# Substitutions in a minibinder for a Deinococcus DUF4123 protein

The target is a DUF4123 domain-containing protein from Deinococcus.

Target sequence: MRSSDANWLLSEELQSEAVAQTDGAAQARSVVALLNGGGLYTRTALLVLPLGWLGREGEISARLGIAHVHYQQWKLERISPDQSYLLYSAERLIAELDALCGEPYPYGTLLVSVFDLPLAALVPAELRKFWNYLFGTFSKRPRGVMLALPDGAPILPTETDLEGWQAAGRLARWEI

Starting binder sequence: MSRASIDPDSLRWFLIRTKNPPDKDSAIRFFKLIFGVDDDDDDDDDDDRLLRSVLRELERLAAR

Co-folded model of the target and the binder:
């Protein structure tokens, strides 16, 4: 096989991959590039998923070239079987994300799934405090954090606040 | 445990989310942990009844 034949084949594969990725993953790739690029003061972002993609976040992270953390599994592996209750607050959930950033993952950005469940345990004032901190104050961490959140979840930021995430380039919708 | 008014829509969300597979047993344990539900709870207010009804439905789904 000549090198020109190999280049032709590679060009067709790149074309196919670009078309497939443009349709549903383009926003997420843009956000990951921003999180990895080192220009953000607050390296956090949101990925909004259609319900049909819940449980498939490992496929998403593989397509994006980032690490996947299933928060429920991560947490249950780290608590005593005798534990009967977890007391969550905005501050404690921020500390959980800090702990994840300290884990020895081989990637510069984490996709954290199932974080909507502990957020559901927060009263509204704590939930707003969590979102405000994550958007504006969660700084100087060595990893980007992208939360995979189900579309339509009641814990999502308001539409006005989501416009702020989007204007910062830190919101993607998964449209496959 | 102190449970200031928990949003019923967030609890119903847990059910919607759990209807997709897998690992329903882990979801039940996680629900009990984050909402402070145990089998011998003697508190009988409306929030406790709602939490127990969600737990029963999760357990029913997991038995399938």
């Amino acid at each position: 096989m000549r090198s020109s034949d190999a280049n032709w084949l590679l060009s067709e594969e790149l074309q196919s991959e670009a078309v497939a990725q443009t349709d549903g993953a383009a926003q997420a790739r843009s956000v990951v590039a921003l999180l990895n690029g080192g220009g953000l003061y607050t390296r956090t972002a949101l990925l909004v998923l259609p319900l049909g993609w819940l449980g498939r976040e490992g496929e998403i992270s593989a397509r994006l070239g980032i690490a996947h953390v299933h928060y429920q599994q991560w947490k249950l592996e780290r608590i005593s079987p005798d534990q009967s209750y977890l007391l969550y607050s905005a501050e404690r959930l921020i500390a959980e994300l800090d702990a994840l950033c300290g884990e020895p993952y081989p990637y510069g950005t984490l996709l954290v799934s199932v974080f909507d469940l502990p957020l559901a345990a927060l009263v509204p004032a704590e939930l707003r405090k969590f979102w405000n901190y994550l958007f504006g104050t969660f700084s100087k961490r060595p990893r980007g954090v992208m939360l995979a959140l189900p579309d339509g979840a009641p814990i999502l930021p308001t539409e006005t606040d989501l416009e702020g995430w989007q204007a910062a380039g830190r919101l993607a919708r998964w449209e496959i | 445990m102190s449970r200031a008014s928990i949003d019923p829509d967030s609890l119903r969300w847990f059910l919607i989310r759990t209807k997709n597979p897998p690992d329903k047993d882990s979801a039940i344990r996680f629900f009990k942990l984050i909402f402070g539900v145990d089998d011998d709870d003697d508190d009988d207010d409306d929030d406790d009844r709602l939490l127990r009804s969600v737990l029963r439905e999760l357990e029913r789904l997991a038995a399938r």

All structures here are modeled, so every effect on binding is a prediction rather than a measurement.

## Round 1

Problem: The starting binder is the first template, meaning the best design so far. Classify the predicted effect of its substitutions W13->Y and N20->F on binding as increased, decreased, or unchanged.

Solution: Decreased, so the template stays. W13, in the binder's first helix, rests against target L51, P150, A153 and P154 and hydrogen-bonds to D116. Loop residue N20 only grazes target L51. The variant cannot be placed reliably, so its contacts are unknown and either substitution could be responsible.

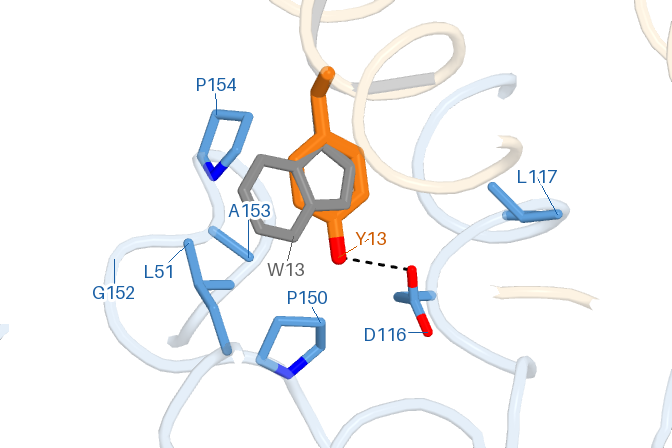
W13->Y beside target L51, D116, P150 and P154, with the old side chain gray, the new one orange and the target's residues blue. The close-ups each come from a single predicted structure, whose polar contacts are dashed; the discussion ignores those that don't recur across predictions.

## Round 2

Problem: How would R29->Y and F30->M change the predicted interaction with the target?

Solution: They would weaken it greatly, and neither is kept. In the binder's second helix, R29 touches target L76 and hydrogen-bonds to the S80 backbone, while F30 nestles among target Y71, Q72, K75, L76, L117 and P118. No dependable pose emerges. Giving up both a charged hydrogen-bond donor and a well-surrounded ring plausibly costs too much.

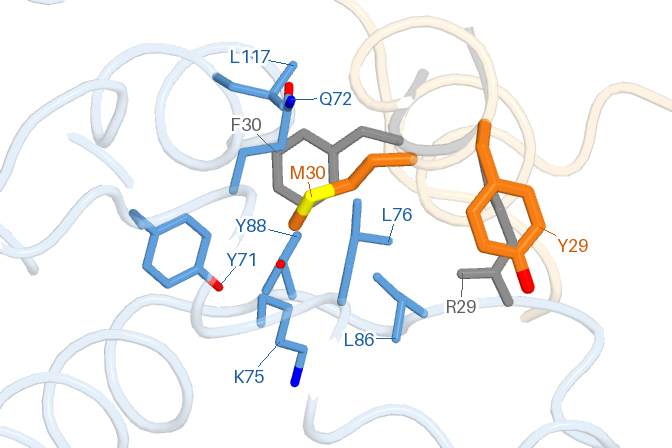
R29->Y and F30->M near target Y71, Q72, K75, L76 and L117.

## Round 3

Problem: Is the variant with R17->Y and N20->F predicted to strengthen or weaken binding?

Solution: Predicted to weaken it, so the template stands. R17, in the first helix, lies against target V114 and L117 and forms a salt bridge with D116, which neutral tyrosine cannot do. That is a possible cause, but the variant's placement is uncertain, and the loop substitution N20->F also appears in the weaker variant of round 1.

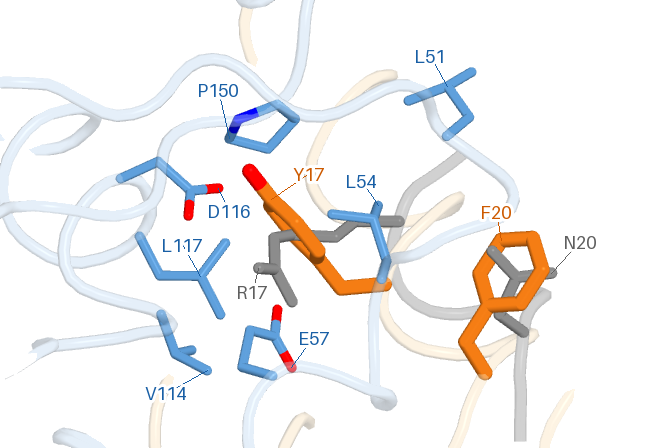
R17->Y and N20->F laid onto the earlier design's pose, near target L51, V114, D116 and L117.

## Round 4

Problem: Which direction does the predicted affinity move with D23->Y and F35->H?

Solution: Sharply downward, and both are dropped. Binder loop residue D23 only brushes target Q72, while F35, in the second helix, leans on target A121. Polar histidine may suit that methyl group less than phenylalanine does. Without a trustworthy pose or separate variants, this remains an inference.

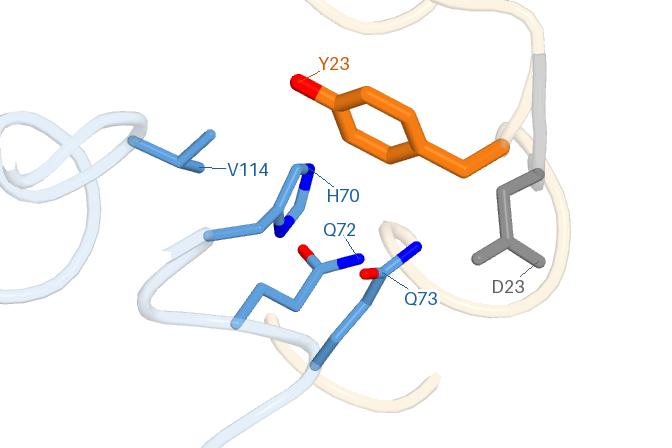
D23->Y near target H70, Q72, Q73 and V114.

## Round 5

Problem: Consider M1->Y and A27->N. Are they expected to raise, lower, or preserve binding?

Solution: They roughly preserve it, and the template is unchanged. At the binder's N-terminus, M1 touches target Y85, whereas Y1 finds no lasting partner. In the second helix, N27 turns a faint contact with target Q72 into a hydrogen bond, and binder S26 adds a backbone hydrogen bond to the same residue. Gains and losses may cancel, or each may matter little.

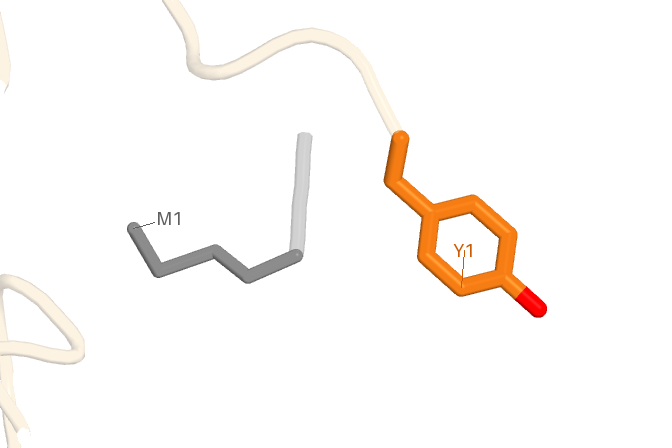
M1->Y with the old binder laid onto the new pose, and no target residue close enough to draw.

## Round 6

Problem: Classify the predicted effect of T18->H and S26->G on binding as increased, decreased, or unchanged.

Solution: Increased, and this variant becomes the template. T18, in the first helix, has no stable partner, but the longer H18 hydrogen-bonds to target Q72. In the second helix, G26 skims target Q72 and L76 just as serine does. Binder D7, W13 and F14 gain contacts with target P154, L54 and V114 respectively, although W13 loses its hydrogen bond to D116. The histidine bond is an appealing explanation, but neither substitution is tested alone.

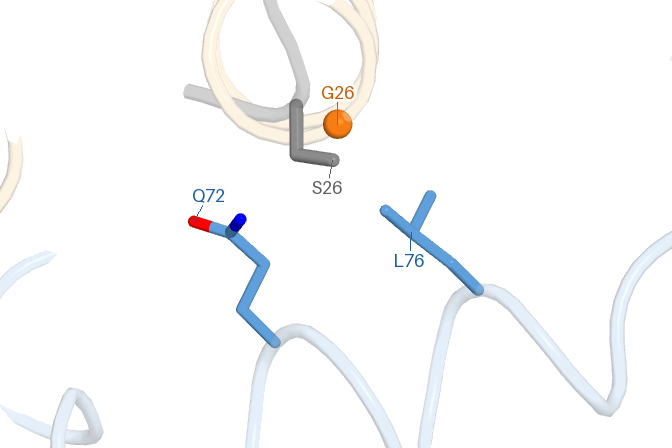
S26->G beside target Q72 and L76.

## Round 7

Problem: How would L11->K and R17->K alter the modeled interaction with the target?

Solution: They would weaken it severely, so the template is retained. Both lie in the first helix. L11 makes marginal contact with target L117, while R17 now touches target L54 and V114 and forms salt bridges with E57 and D116. Lysine keeps the charge but lacks arginine's broad guanidinium group, which may be needed to span these acids. K11 could also disturb the binder's own packing. No reliable pose is available to settle it.

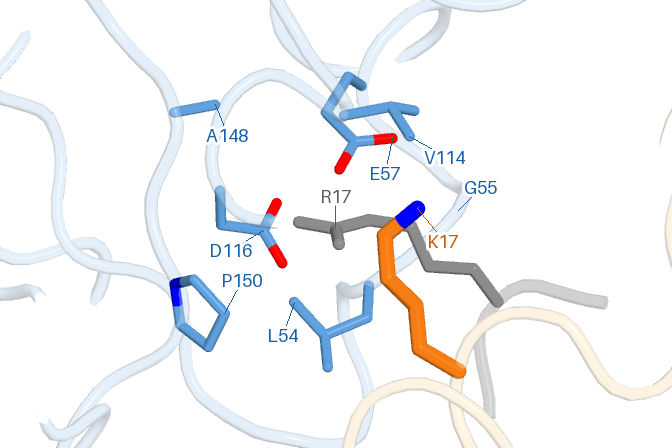
R17->K laid onto the earlier design's pose, near target L54, E57, V114 and D116.

## Round 8

Problem: Is the variant with I34->P and F35->A predicted to bind more strongly or more weakly?

Solution: Much more weakly, and it is discarded. At the end of the second helix, I34 meets target Y88, L117 and P118, and F35 covers target L117 and A121. Proline tends to break helices and alanine removes the ring, so the pair probably dismantles this hydrophobic contact. The modeled placement is too uncertain to show how.

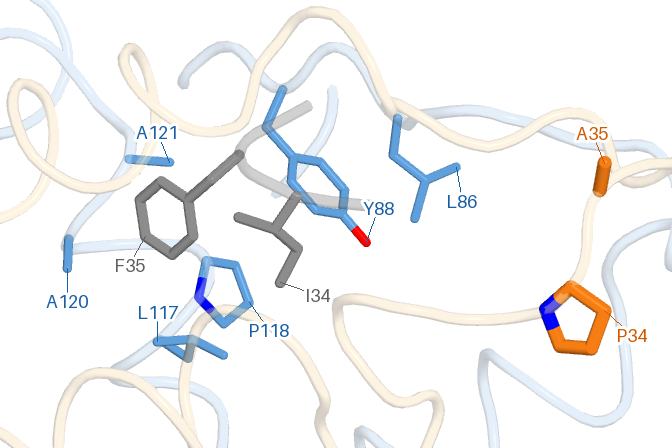
I34->P and F35->A laid onto the earlier design's pose, near target Y88, L117, P118 and A121.

## Round 9

Problem: Which way does W13->I move the predicted affinity?

Solution: Upward, and I13 joins the template. Here in the first helix, tryptophan spreads across target L51, L54, P150, G152, A153 and P154, while isoleucine keeps only P150 and A153. Binder D9 gains contact with target P154, but F14 loses target V114, I16 loses target L54, and R29 loses a hydrogen bond to the target's P81 backbone. This single substitution earns the credit, though the contacts do not explain why. A compact aliphatic side chain may simply seat more comfortably.

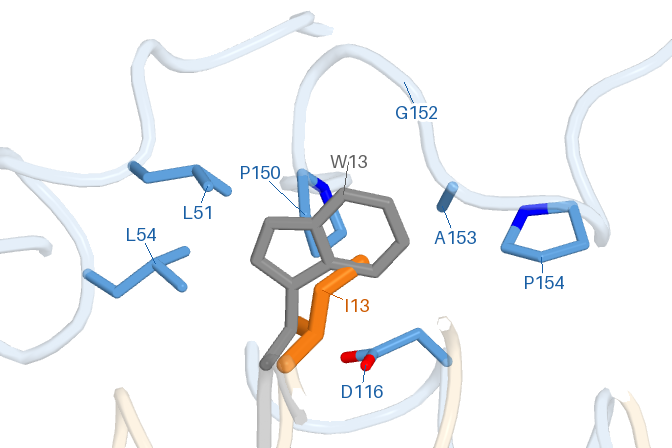
W13->I near target L51, L54, P150, A153 and P154.

## Round 10

Problem: Consider D9->E and G36->N. Do they raise, lower, or preserve predicted binding?

Solution: They leave it about the same and are not adopted. In the first helix, E9 touches target P154 as aspartate does, with the same charge. In the loop after the second helix, N36 lies against target Y85, which glycine scarcely reaches.

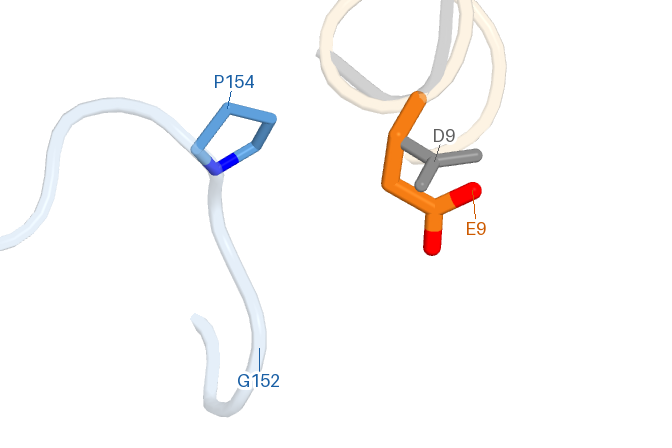
D9->E beside target G152 and P154.

## Round 11

Problem: Classify the predicted effect of G36->N alone as increased, decreased, or unchanged binding.

Solution: Essentially unchanged, so the template keeps glycine. The loop asparagine again makes fuller contact with target Y85, which apparently adds little. Comparison with round 10 suggests that D9->E is also close to neutral.

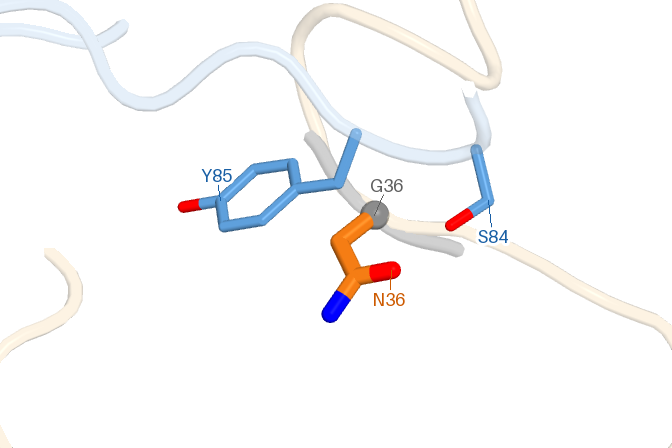
G36->N beside target S84 and Y85.

## Round 12

Problem: How would I34->M change the predicted interaction with the target?

Solution: It would weaken it, so I34 stays. Methionine reaches the same target residues from the second helix, Y88, L117 and P118, but binder F30 loses contact with P118. The longer, more flexible chain may crowd its neighbor or fit less snugly than a branched one.

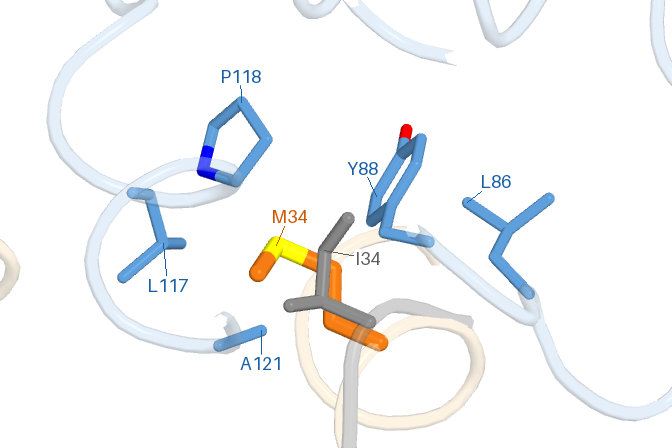
I34->M near target Y88, L117, P118 and A121.

## Round 13

Problem: Is the variant with P22->D and I34->V predicted to strengthen or weaken binding?

Solution: Predicted to strengthen it, and both enter the template. Binder loop position 22 has no persistent target contact as either proline or aspartate. V34 keeps target L117 but gives up Y88 and P118. The contacts offer no clear reason for the gain. A short, branched side chain may fit better at the helix end, or D22 may help through loop shape or charge.

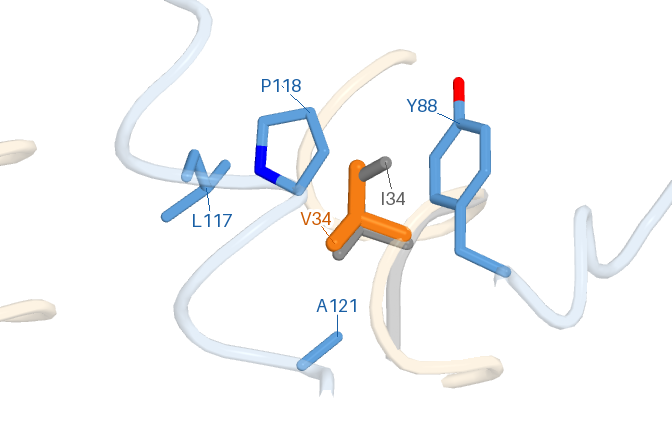
I34->V near target Y88, L117, P118 and A121.

## Round 14

Problem: In which direction do M1->P and S10->Y move the predicted affinity?

Solution: Downward, leaving the template as it is. Binder position 1 has no lasting target contact before or after. S10, in the first helix, lightly touches target L117, A120, P154 and I155. Y10 presses against D116, L117, A120 and P154, hydrogen-bonding to D116 and the L117 backbone.

Elsewhere, binder I13 and I16 gain target L51, and F30 gains target K75. However, binder D9 loses target P154, F30 loses target P118, and H18 loses its hydrogen bond to target Q72. The bulky ring may shift the binder away from a better seating.

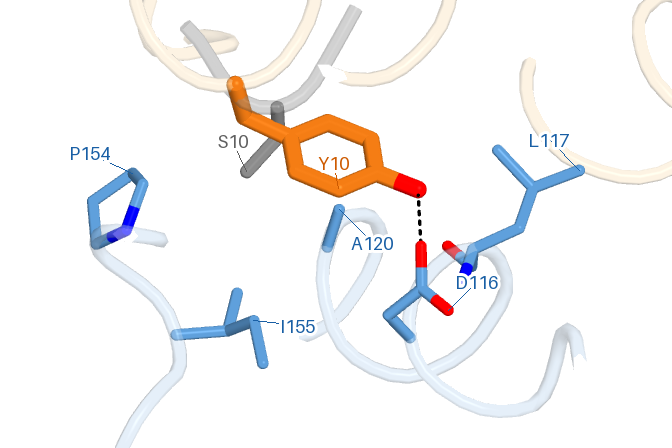
S10->Y near target D116, L117, A120 and P154.

## Round 15

Problem: Consider N20->A and F35->Y. Are they expected to raise, lower, or preserve binding?

Solution: They lower it substantially, and neither is carried forward. Binder loop position 20 makes no sustained target contact as either residue, and Y35 covers target L117 and A121 just as phenylalanine does. The contacts therefore leave the drop unexplained. The added hydroxyl may be unwelcome on this nonpolar patch, or N20 may support the loop's shape.

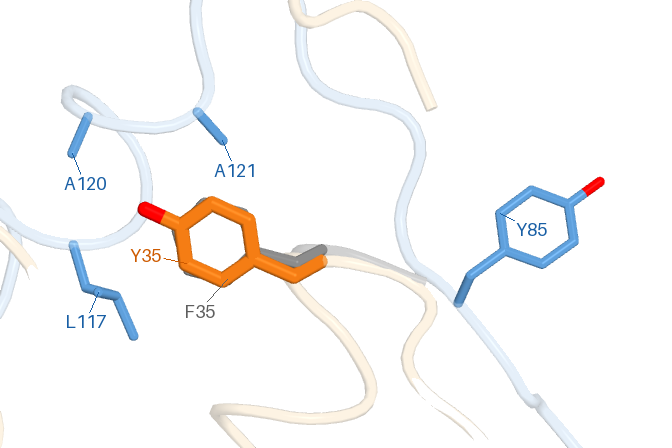
F35->Y near target Y85, L117, A120 and A121.

## Round 16

Problem: Classify the predicted effect of M1->P with F35->Y on binding as increased, decreased, or unchanged.

Solution: Decreased, so the template holds. Binder position 1 again stays clear of the target. Y35 keeps target L117 but loses A121, while binder L33 gains target Y85. Both variants containing Y35 fare worse, which casts suspicion on its hydroxyl, though the substitution is never isolated.

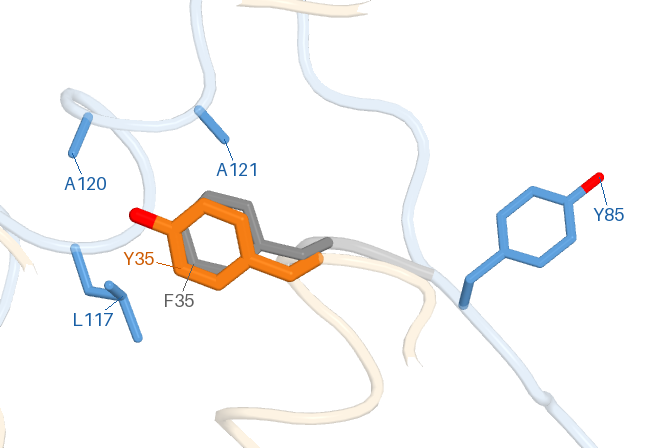
F35->Y beside target L117, A120 and A121.

## Round 17

Problem: How would S10->Y alone change the modeled interaction with the target?

Solution: It would weaken it, and S10 remains. Y10 again hydrogen-bonds to target D116 and the L117 backbone, with the same gains and losses as in round 14, including loss of the bond between binder H18 and target Q72. Tyrosine is thus enough to cause a predicted decline without M1->P. Its new contacts seem not to repay those it displaces.

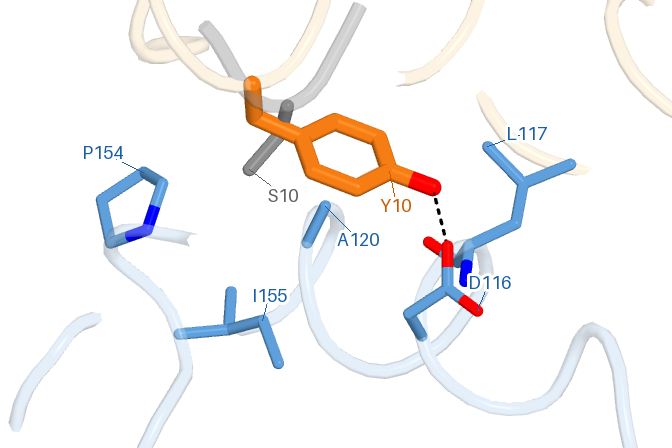
S10->Y near target D116, L117, A120, P154 and I155.

## The final design

The best design is the round 13 template, carrying W13->I, T18->H, P22->D, S26->G and I34->V. Its interface is confidently modeled, and its predicted binding is far better than the starting binder's.

Final binder sequence: MSRASIDPDSLRIFLIRHKNPDDKDGAIRFFKLVFGVDDDDDDDDDDDRLLRSVLRELERLAAR

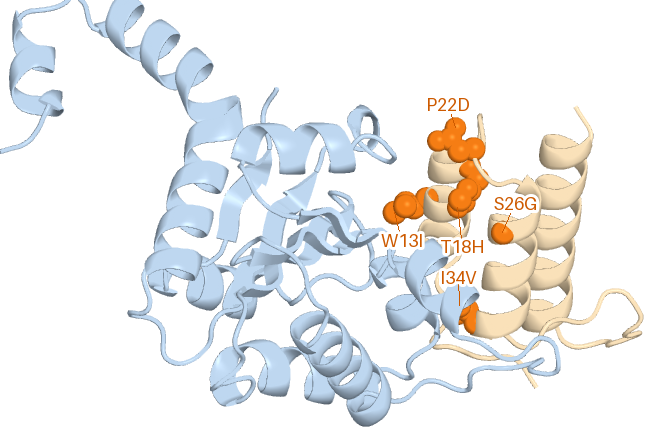
The whole final complex, with the target pale blue, the binder pale orange and side chains that differ from the start as orange spheres.

## What the target wants from a binder

The predictions favor a hydrophobic cluster around target L117, supplied by binder F14, F30, V34 and F35. F30 also reaches target Y71, Q72 and P118, and F35 reaches A121. Nearby, binder L33 lies along target I79, Q83, S84 and L86, with a backbone hydrogen bond to L86. F14 and L33 are never substituted, so their value is inferred from contacts alone.

The favored polar partners are binder R17 for target E57 and D116, H18 for target Q72, and R29 for the target backbone at S80 and Q83. Compact side chains are preferred at binder position 13, where isoleucine meets target P150 and A153, and at position 10, where serine beats tyrosine.

The models argue most directly against S10->Y and I34->M. Replacing R17, R29, F30 or F35, or introducing F20 or P34, also looks risky, though that evidence comes from paired substitutions. Throughout, extra contacts alone are a poor guide to stronger predicted binding.